The target is Trafficking protein particle complex subunit 2-like protein, from fabids.

Target sequence: MIVCVAVVGHQNNPLYIQSFTEADDALKLHHIVHCSLDVVDERVNNPKKSGPMLNETFLGLLYPIENYKVYGYLTNTKVKFILVTTDLDVKDADVRNFFRRFHAAYVDAVSNPFHVPGKKITSRTFAERVSTIVKSFGFSSAG

Starting minibinder sequence: GNLSKKDLEKLLNEVYEEVKKELKSEKDKEILKKIFSKHRENMYSLPYEEYSKKEMSRMIRKILKNMLKIYKLHQ

Predicted starting complex, target first:
């Protein structure tokens, strides 16, 4: 179950954050996302041993916290996607599928001619697509 | 570096003890102990095979400190 998603600019500026929990938990989820950024920076700024020369990467698990797991993804433009899930039976394949769909929604939102590059994403269509993607999380798994 | 699961287990314990020694209060040490015990198994899902021992040590250290900070802010 997904509890929070975020888009963070390459200067670590928040561009979008949406929680799917009660209001009392939303502030904690925002802090969890914020604290994940230094872990992302460690993975981005350290040379990987003969790693892929890709412009995009699934970072995998960033860290576990309380009853949550935090996952990361880096786009070719150095925008960061952060996903916070419950700690129940989350498969890497489902997280990769989420990031693929989320990235497509992000690209559509920032390709809008009224969107200001590097600024917060305010598109209602983006928020609705994100909600749909979040609701469908894990249902593609037959196992 | 290609760390094994056994290498990671040893590294987790080493970094945990180092962070614990740096803490000023016994209350913080007890919180860190609870956090580490709870999340030890989840830490094996970190991408340890992709990083050197030194790189993974820095990541584990940041993770433990962030976990402690979040716990203290929201208890």
């Amino acid at each position: 179950m997904i509890v929070c998603v975020a888009v963070v600019g390459h200067q670590n500026n928040p561009l979008y954050i949406q929680s799917f929990t009660e209001a009392d938990d939303a502030l904690k989820l925002h802090h969890i996302v914020h604290c994940s950024l230094d872990v992302v920076d460690e993975r981005v700024n350290n040379p990987k041993k003969s790693g892929p020369m890709l412009n995009e990467t699934f970072l995998g698990l960033l860290y576990p916290i309380e009853n949550y797991k935090v996952y990361g993804y880096l786009t070719n433009t150095k925008v960061k996607f952060i996903l916070v899930t419950t700690d129940l039976d989350v498969k890497d394949a489902d997280v990769r599928n989420f990031f693929r769909r989320f990235h497509a929604a992000y690209v559509d939102a920032v390709s809008n001619p009224f969107h200001v590059p590097g600024k917060k994403i305010t598109s209602r269509t983006f928020a609705e697509r994100v909600s749909t993607i979040v609701k469908s999380f894990g249902f593609s798994s037959a196992g | 570096g290609n760390l094994s699961k056994k290498d990671l287990e040893k590294l987790l314990n080493e970094v945990y003890e180092e962070v614990k020694k740096e803490l000023k209060s016994e209350k913080d040490k007890e919180i860190l102990k609870k956090i580490f015990s709870k999340h030890r198994e989840n830490m094996y899902s970190l991408p340890y095979e992709e990083y050197s021992k030194k790189e993974m040590s820095r990541m584990i250290r940041k993770i433990l400190k962030n976990m402690l900070k979040i716990y203290k802010l929201h208890q």

All structures and outcomes here are computed, and none rests on a binding measurement.

The first candidate makes the substitution Y51W in a binder loop, where the tyrosine lies against target R43 and K48. For this variant, the predicted affinity declines. The tryptophan keeps both neighbours and also reaches target N46, so the contacts do not explain the loss. The starting design remains the running best.

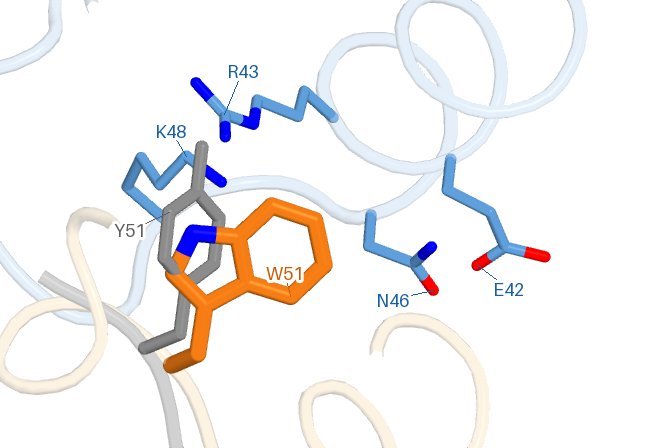
Y51W beside target E42, R43, N46 and K48, with the old side chain gray, the new one orange and target residues blue. Here and below, any dashes link polar atoms that lie close in one sampled model; the description keeps to bonds found in a majority of the models.

N42G removes a side chain in the binder's second helix that rests on target P64. Following N42G, the target is predicted to be bound better than by the running best. The glycine only grazes target L61 and P64, and binder R58 loses its hydrogen bond to target N46. A polar amide may have been a poor partner for the nonpolar proline ring. N42G is carried forward.

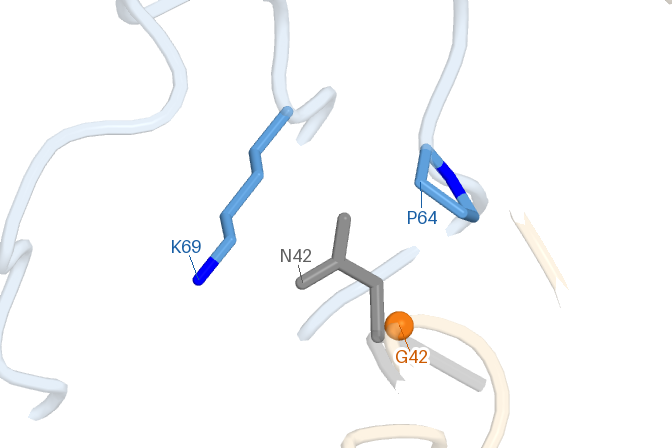
N42G with target P64 and K69.

The next candidate combines K38T and L46E. Binder K38 lies against target E66, and L46, in the loop after the second helix, against target L61. The pair greatly weakens predicted binding. No reliable pose emerges, and both substitutions are dropped. Putting a charge in place of a hydrophobic contact is a plausible cause, though K38T may contribute.

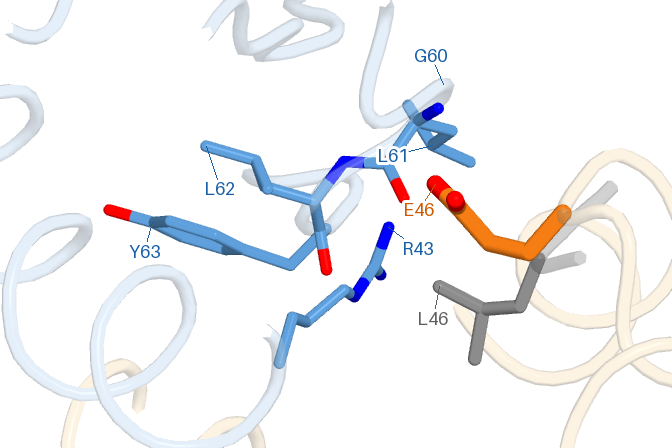
L46E, laid onto the earlier design's pose, with target R43, L61, L62 and Y63.

The binder is next changed by H39Q and S45E, both in the second helix. H39 contacts target P64, I65 and E66 and hydrogen-bonds to the E66 backbone, while S45 only brushes target L61. What follows in the model is enhanced binding. Q39 keeps the backbone bond and the packing on P64 and I65, and E45 forms a salt bridge with target K69. Either the more flexible glutamine or the new charge pair could be responsible. Both join the running best.

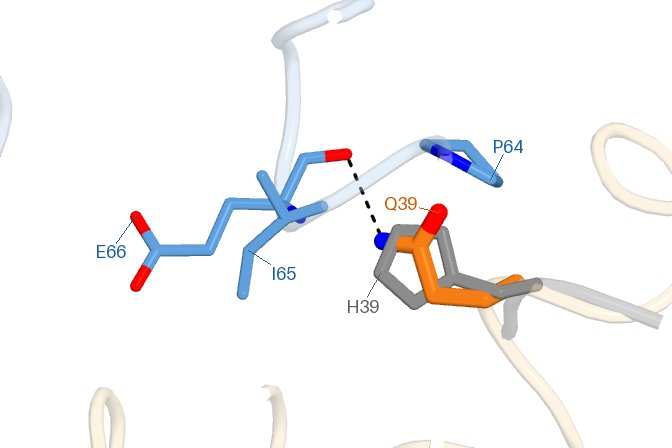
H39Q with target P64, I65 and E66.

L46F puts an aromatic ring in place of the leucine that meets target L61. This variant is predicted to be a far worse binder than the running best. The model cannot place it with confidence, which suggests that hydrophobicity is not enough here and that shape matters too. L46 stays.

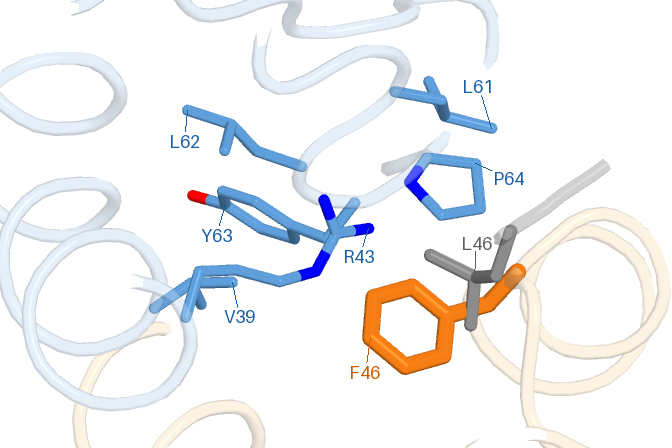
L46F with target V39, R43, L61, Y63 and P64.

K69P replaces a lysine in the binder's third helix that scarcely reaches target C35. The predicted outcome is a large loss of affinity. The proline skims target H31, and binder I70 and Y71 gain contacts with target H31 and I65 respectively. Proline cannot donate a backbone hydrogen bond, so it probably distorts this helix. It is not kept.

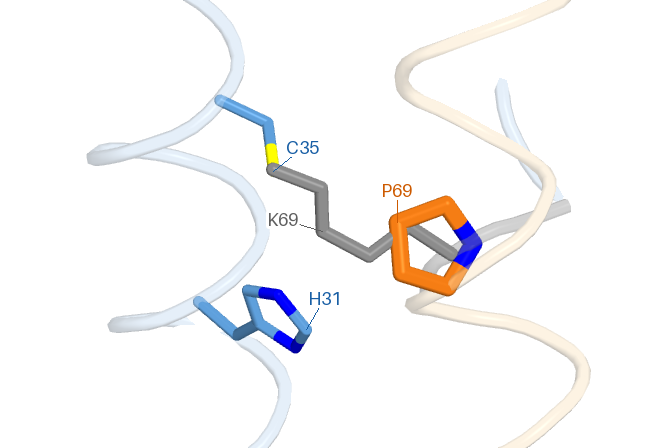
K69P with target H31 and C35.

Q39Y exchanges the glutamine that sits on target P64 and I65 and bonds to the E66 backbone. For this variant, the computed affinity falls sharply. The tyrosine keeps the hydrogen bond and lies against I65 and E66, but leaves P64. Its bulky ring may fit this stretch poorly, and Q39 is retained.

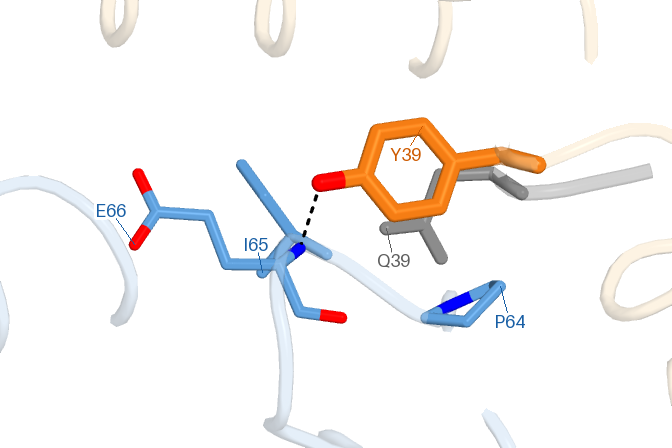
Q39Y with target P64, I65 and E66.

L46P returns to the binder leucine that covers target L61. Following L46P, the target is expected to be bound far worse than by the running best. No dependable pose is found. Proline lacks leucine's reach and constrains the loop, and either could undo the fit. The leucine stays.

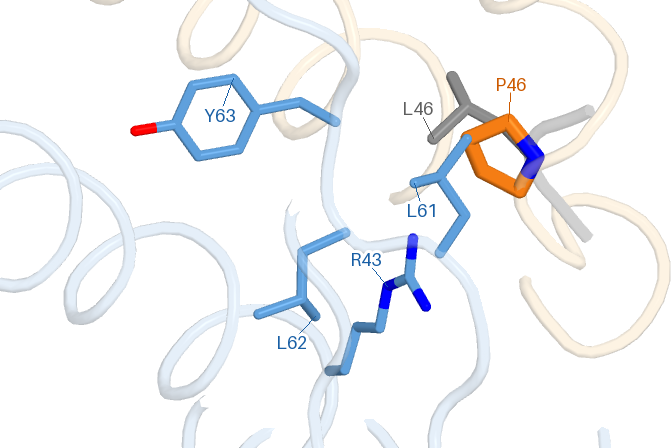
L46P with target R43, L61, L62 and Y63.

N66V and L73A both alter the third helix. Binder N66 rests on target C35 and hydrogen-bonds to its backbone and to target D38, while L73 has only slight contact with target H31. Together they strengthen predicted binding. V66 gives up the hydrogen bonds and nestles against target C35, V39 and Y63, and binder K62 and I63 now reach V39 too. A73 stays marginal. Better hydrophobic packing is the likely reason, although V66 is not tested alone. Both are carried forward.

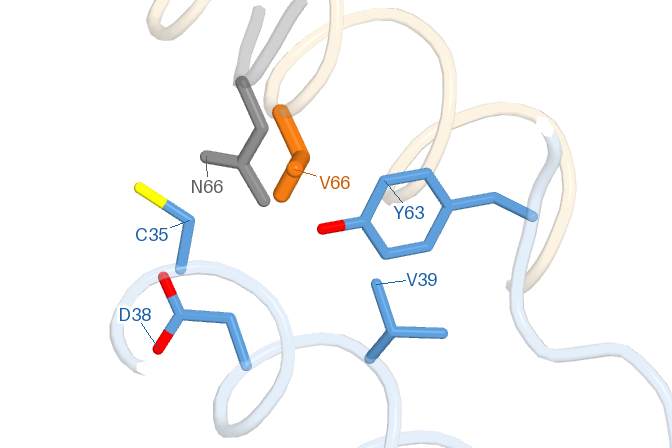
N66V with target C35, D38, V39 and Y63.

The binder is then changed by G42N and V66N, restoring the original asparagines. G42 is barely in contact with target L61 and P64, and V66 sits on target C35, V39 and Y63. What follows is a severe predicted impairment of binding. N42 returns to P64 and N66 regains its hydrogen bonds, while binder K62 and I63 lose V39. Those bonds seem a poor trade for the packing, but the two reversions cannot be separated. Neither is kept.

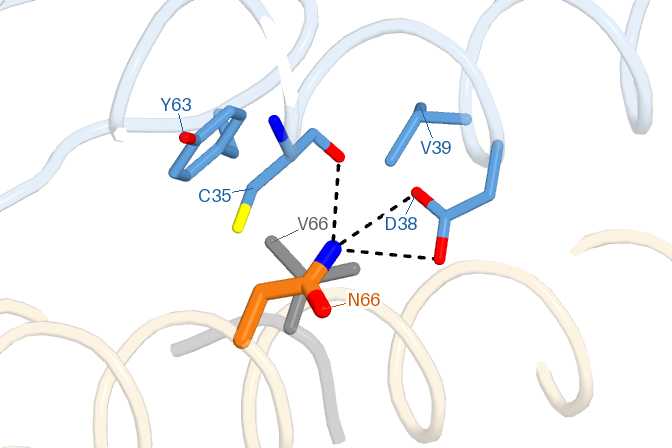
V66N with target C35, D38, V39 and Y63.

G42E and K69R replace the glycine near target L61 and P64 and the binder lysine now lying against target C35. This variant is predicted to be about as good a binder as the running best. Binder E42 meets P64 but comes near the like-charged target D87, while R69 forms a salt bridge with target D38. These effects may cancel, and position 42 evidently has room for a side chain. The running best stands.

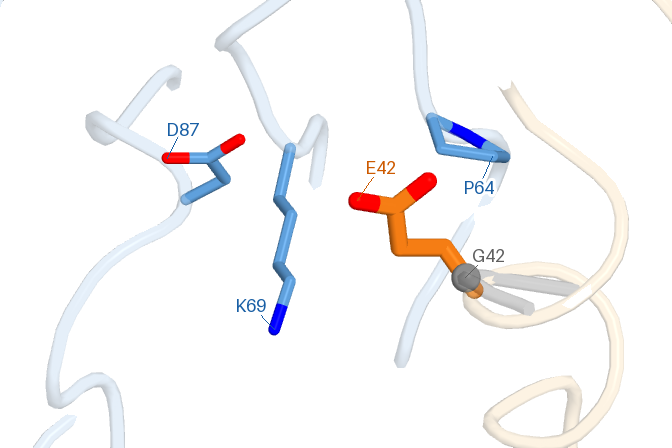
G42E with target P64, K69 and D87.

E55D and R58H fall in the third helix, where binder E55 contacts target N46 and R58 only skirts target E42 and N46. The predicted outcome is essentially no change in affinity. D55 still reaches N46, H58 hardly meets E42, and new backbone hydrogen bonds to target K49 appear elsewhere. This edge of the interface seems tolerant. Neither substitution is adopted.

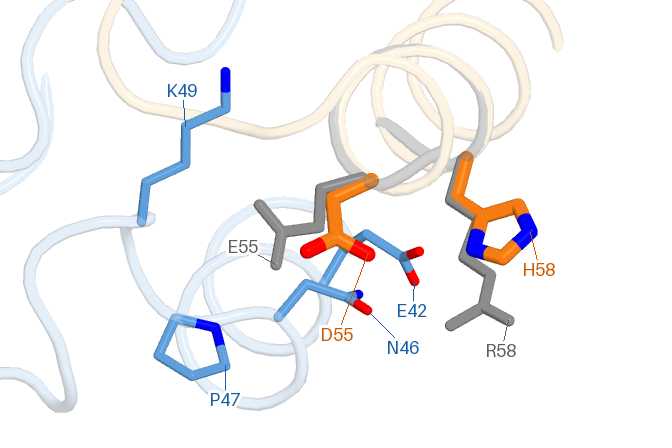
E55D and R58H with target E42, N46, P47 and K49.

E45D shortens the binder acid paired with target K69, and R58M replaces the arginine loosely neighbouring target E42 and N46. For this variant, the predicted affinity holds about steady. D45 preserves the salt bridge and M58 settles on E42, while binder V66 loses target V39. These small shifts may offset one another, and the running best is unchanged.

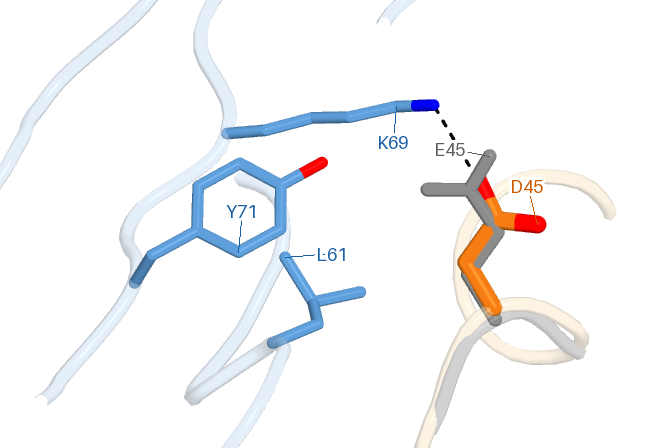
E45D with target L61, K69 and Y71.

L46S and M67L change the binder leucine on target L61 and the methionine on target P64 and I65. Following these substitutions, the target is predicted to be bound far worse than by the running best. The pose shifts: S46 moves to P64, L67 lies on I65 and E66, and binder Q39 loses its packing on P64 and I65. Loss of the leucine at 46 fits the earlier results, though M67L may share the blame. Both are discarded.

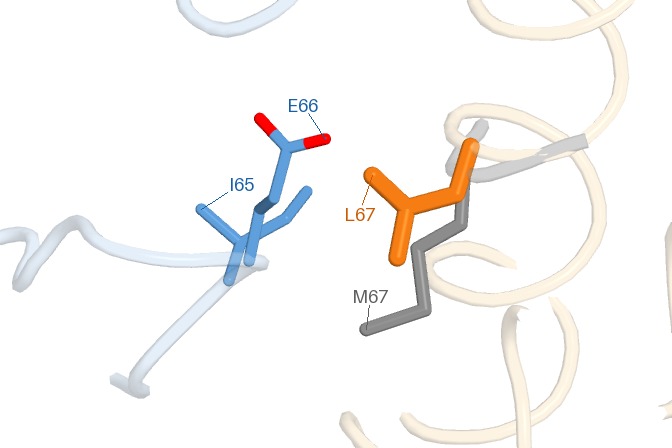
M67L, with the old binder laid onto the new pose, beside target I65 and E66.

Q39I puts a branched, nonpolar residue where glutamine touches target P64 and I65 and bonds to the E66 backbone. It greatly weakens modelled binding. Isoleucine retains only P64 and cannot make the hydrogen bond, and binder M67 slips off I65. Together with Q39Y, this suggests the position needs both a polar group and a shape that spans P64 and I65. Q39 remains.

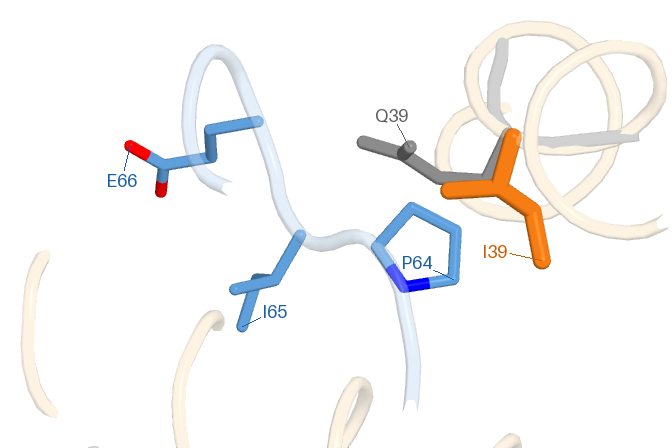
Q39I with target P64, I65 and E66.

The binder is changed by E45A, which removes the glutamate paired with target K69. What follows for predicted binding is no clear net effect. The alanine just brushes target L61, and the salt bridge is gone. That charge pair therefore seems dispensable, which points indirectly to H39Q as the source of the earlier gain. The running best keeps E45.

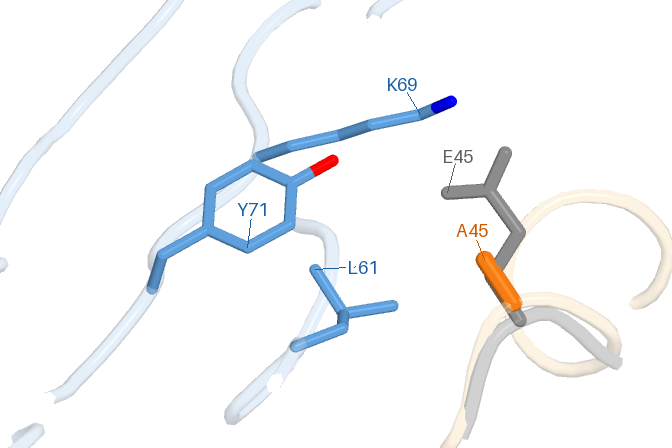
E45A with target L61, K69 and Y71.

E45D returns alongside K62M. Binder E45 pairs with target K69, and K62 lies across target D38, V39 and E42. This variant is expected to bind about as well as the running best. D45 holds the salt bridge and M62 covers the same residues as the lysine, so position 62 appears to contribute through its carbon chain more than its charge. Neither is taken up.

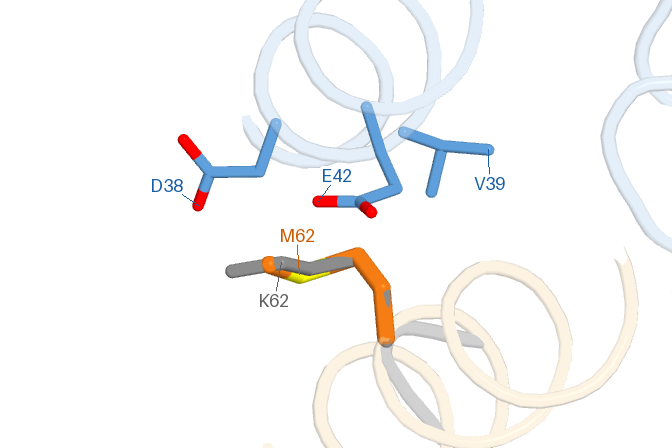
K62M with target D38, V39 and E42.

Y51R and K62L replace the binder tyrosine, now only loosely near target R43, N46, P47 and K48, and the lysine spanning target D38, V39 and E42. The predicted outcome is little or no change in affinity. R51 hydrogen-bonds to the N46 backbone but approaches the like-charged R43, which may offset the benefit. L62 keeps the lysine's partners, again suggesting that charge is optional there. The running best stands.

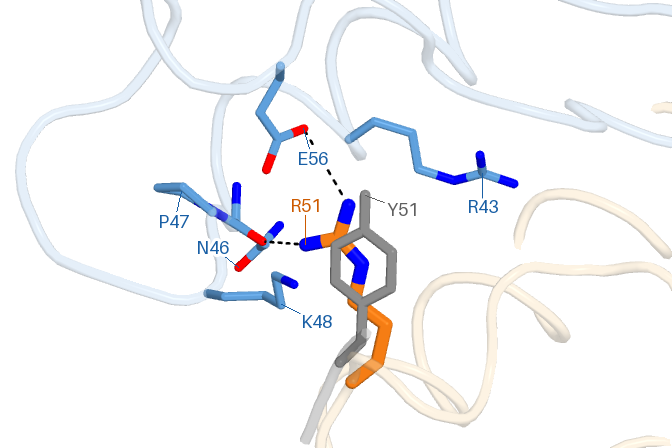
Y51R with target R43, N46, P47, K48 and E56.

The overall best carries H39Q, N42G, S45E, N66V and L73A. It is predicted to bind far better than the starting design, with a confidently modelled interface.

Final sequence: GNLSKKDLEKLLNEVYEEVKKELKSEKDKEILKKIFSKQREGMYELPYEEYSKKEMSRMIRKILKVMLKIYKAHQ

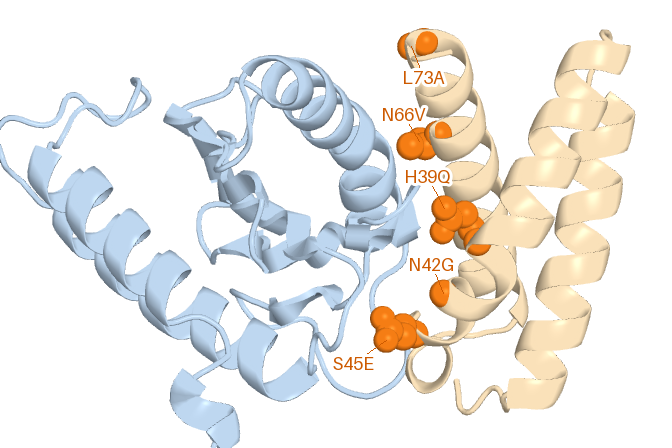
The final complex, with the target pale blue, the binder pale orange and side chains that differ from the start as orange spheres.

The predictions favor a binder that covers the target's hydrophobic surface, from I32, C35 and V39 on its helix to L61, Y63, P64 and I65 on and beside the neighbouring strand. Leucine is preferred at binder position 46, against target L61, and every candidate that replaces it fares far worse. Glutamine suits position 39, where it packs on target P64 and I65 while bonding to the E66 backbone. Valine appears to suit position 66, facing target C35, V39 and Y63. Binder M43, I63, M67 and I70 complete this surface, and H74 hydrogen-bonds to target H31, though none of these is varied alone. At binder position 42, glycine is favored over asparagine.

The predictions allow more freedom around the rim. Binder position 45 accepts an acid or alanine, position 62 accepts lysine, methionine or leucine, and positions 55 and 58 tolerate the changes tried. Extra salt bridges and hydrogen bonds there bring no clear predicted gain. The models argue against replacing L46, against tyrosine or isoleucine at 39, against tryptophan at 51, against restoring the asparagines at 42 and 66 together, and against proline at 69 in the helix that carries much of the interface.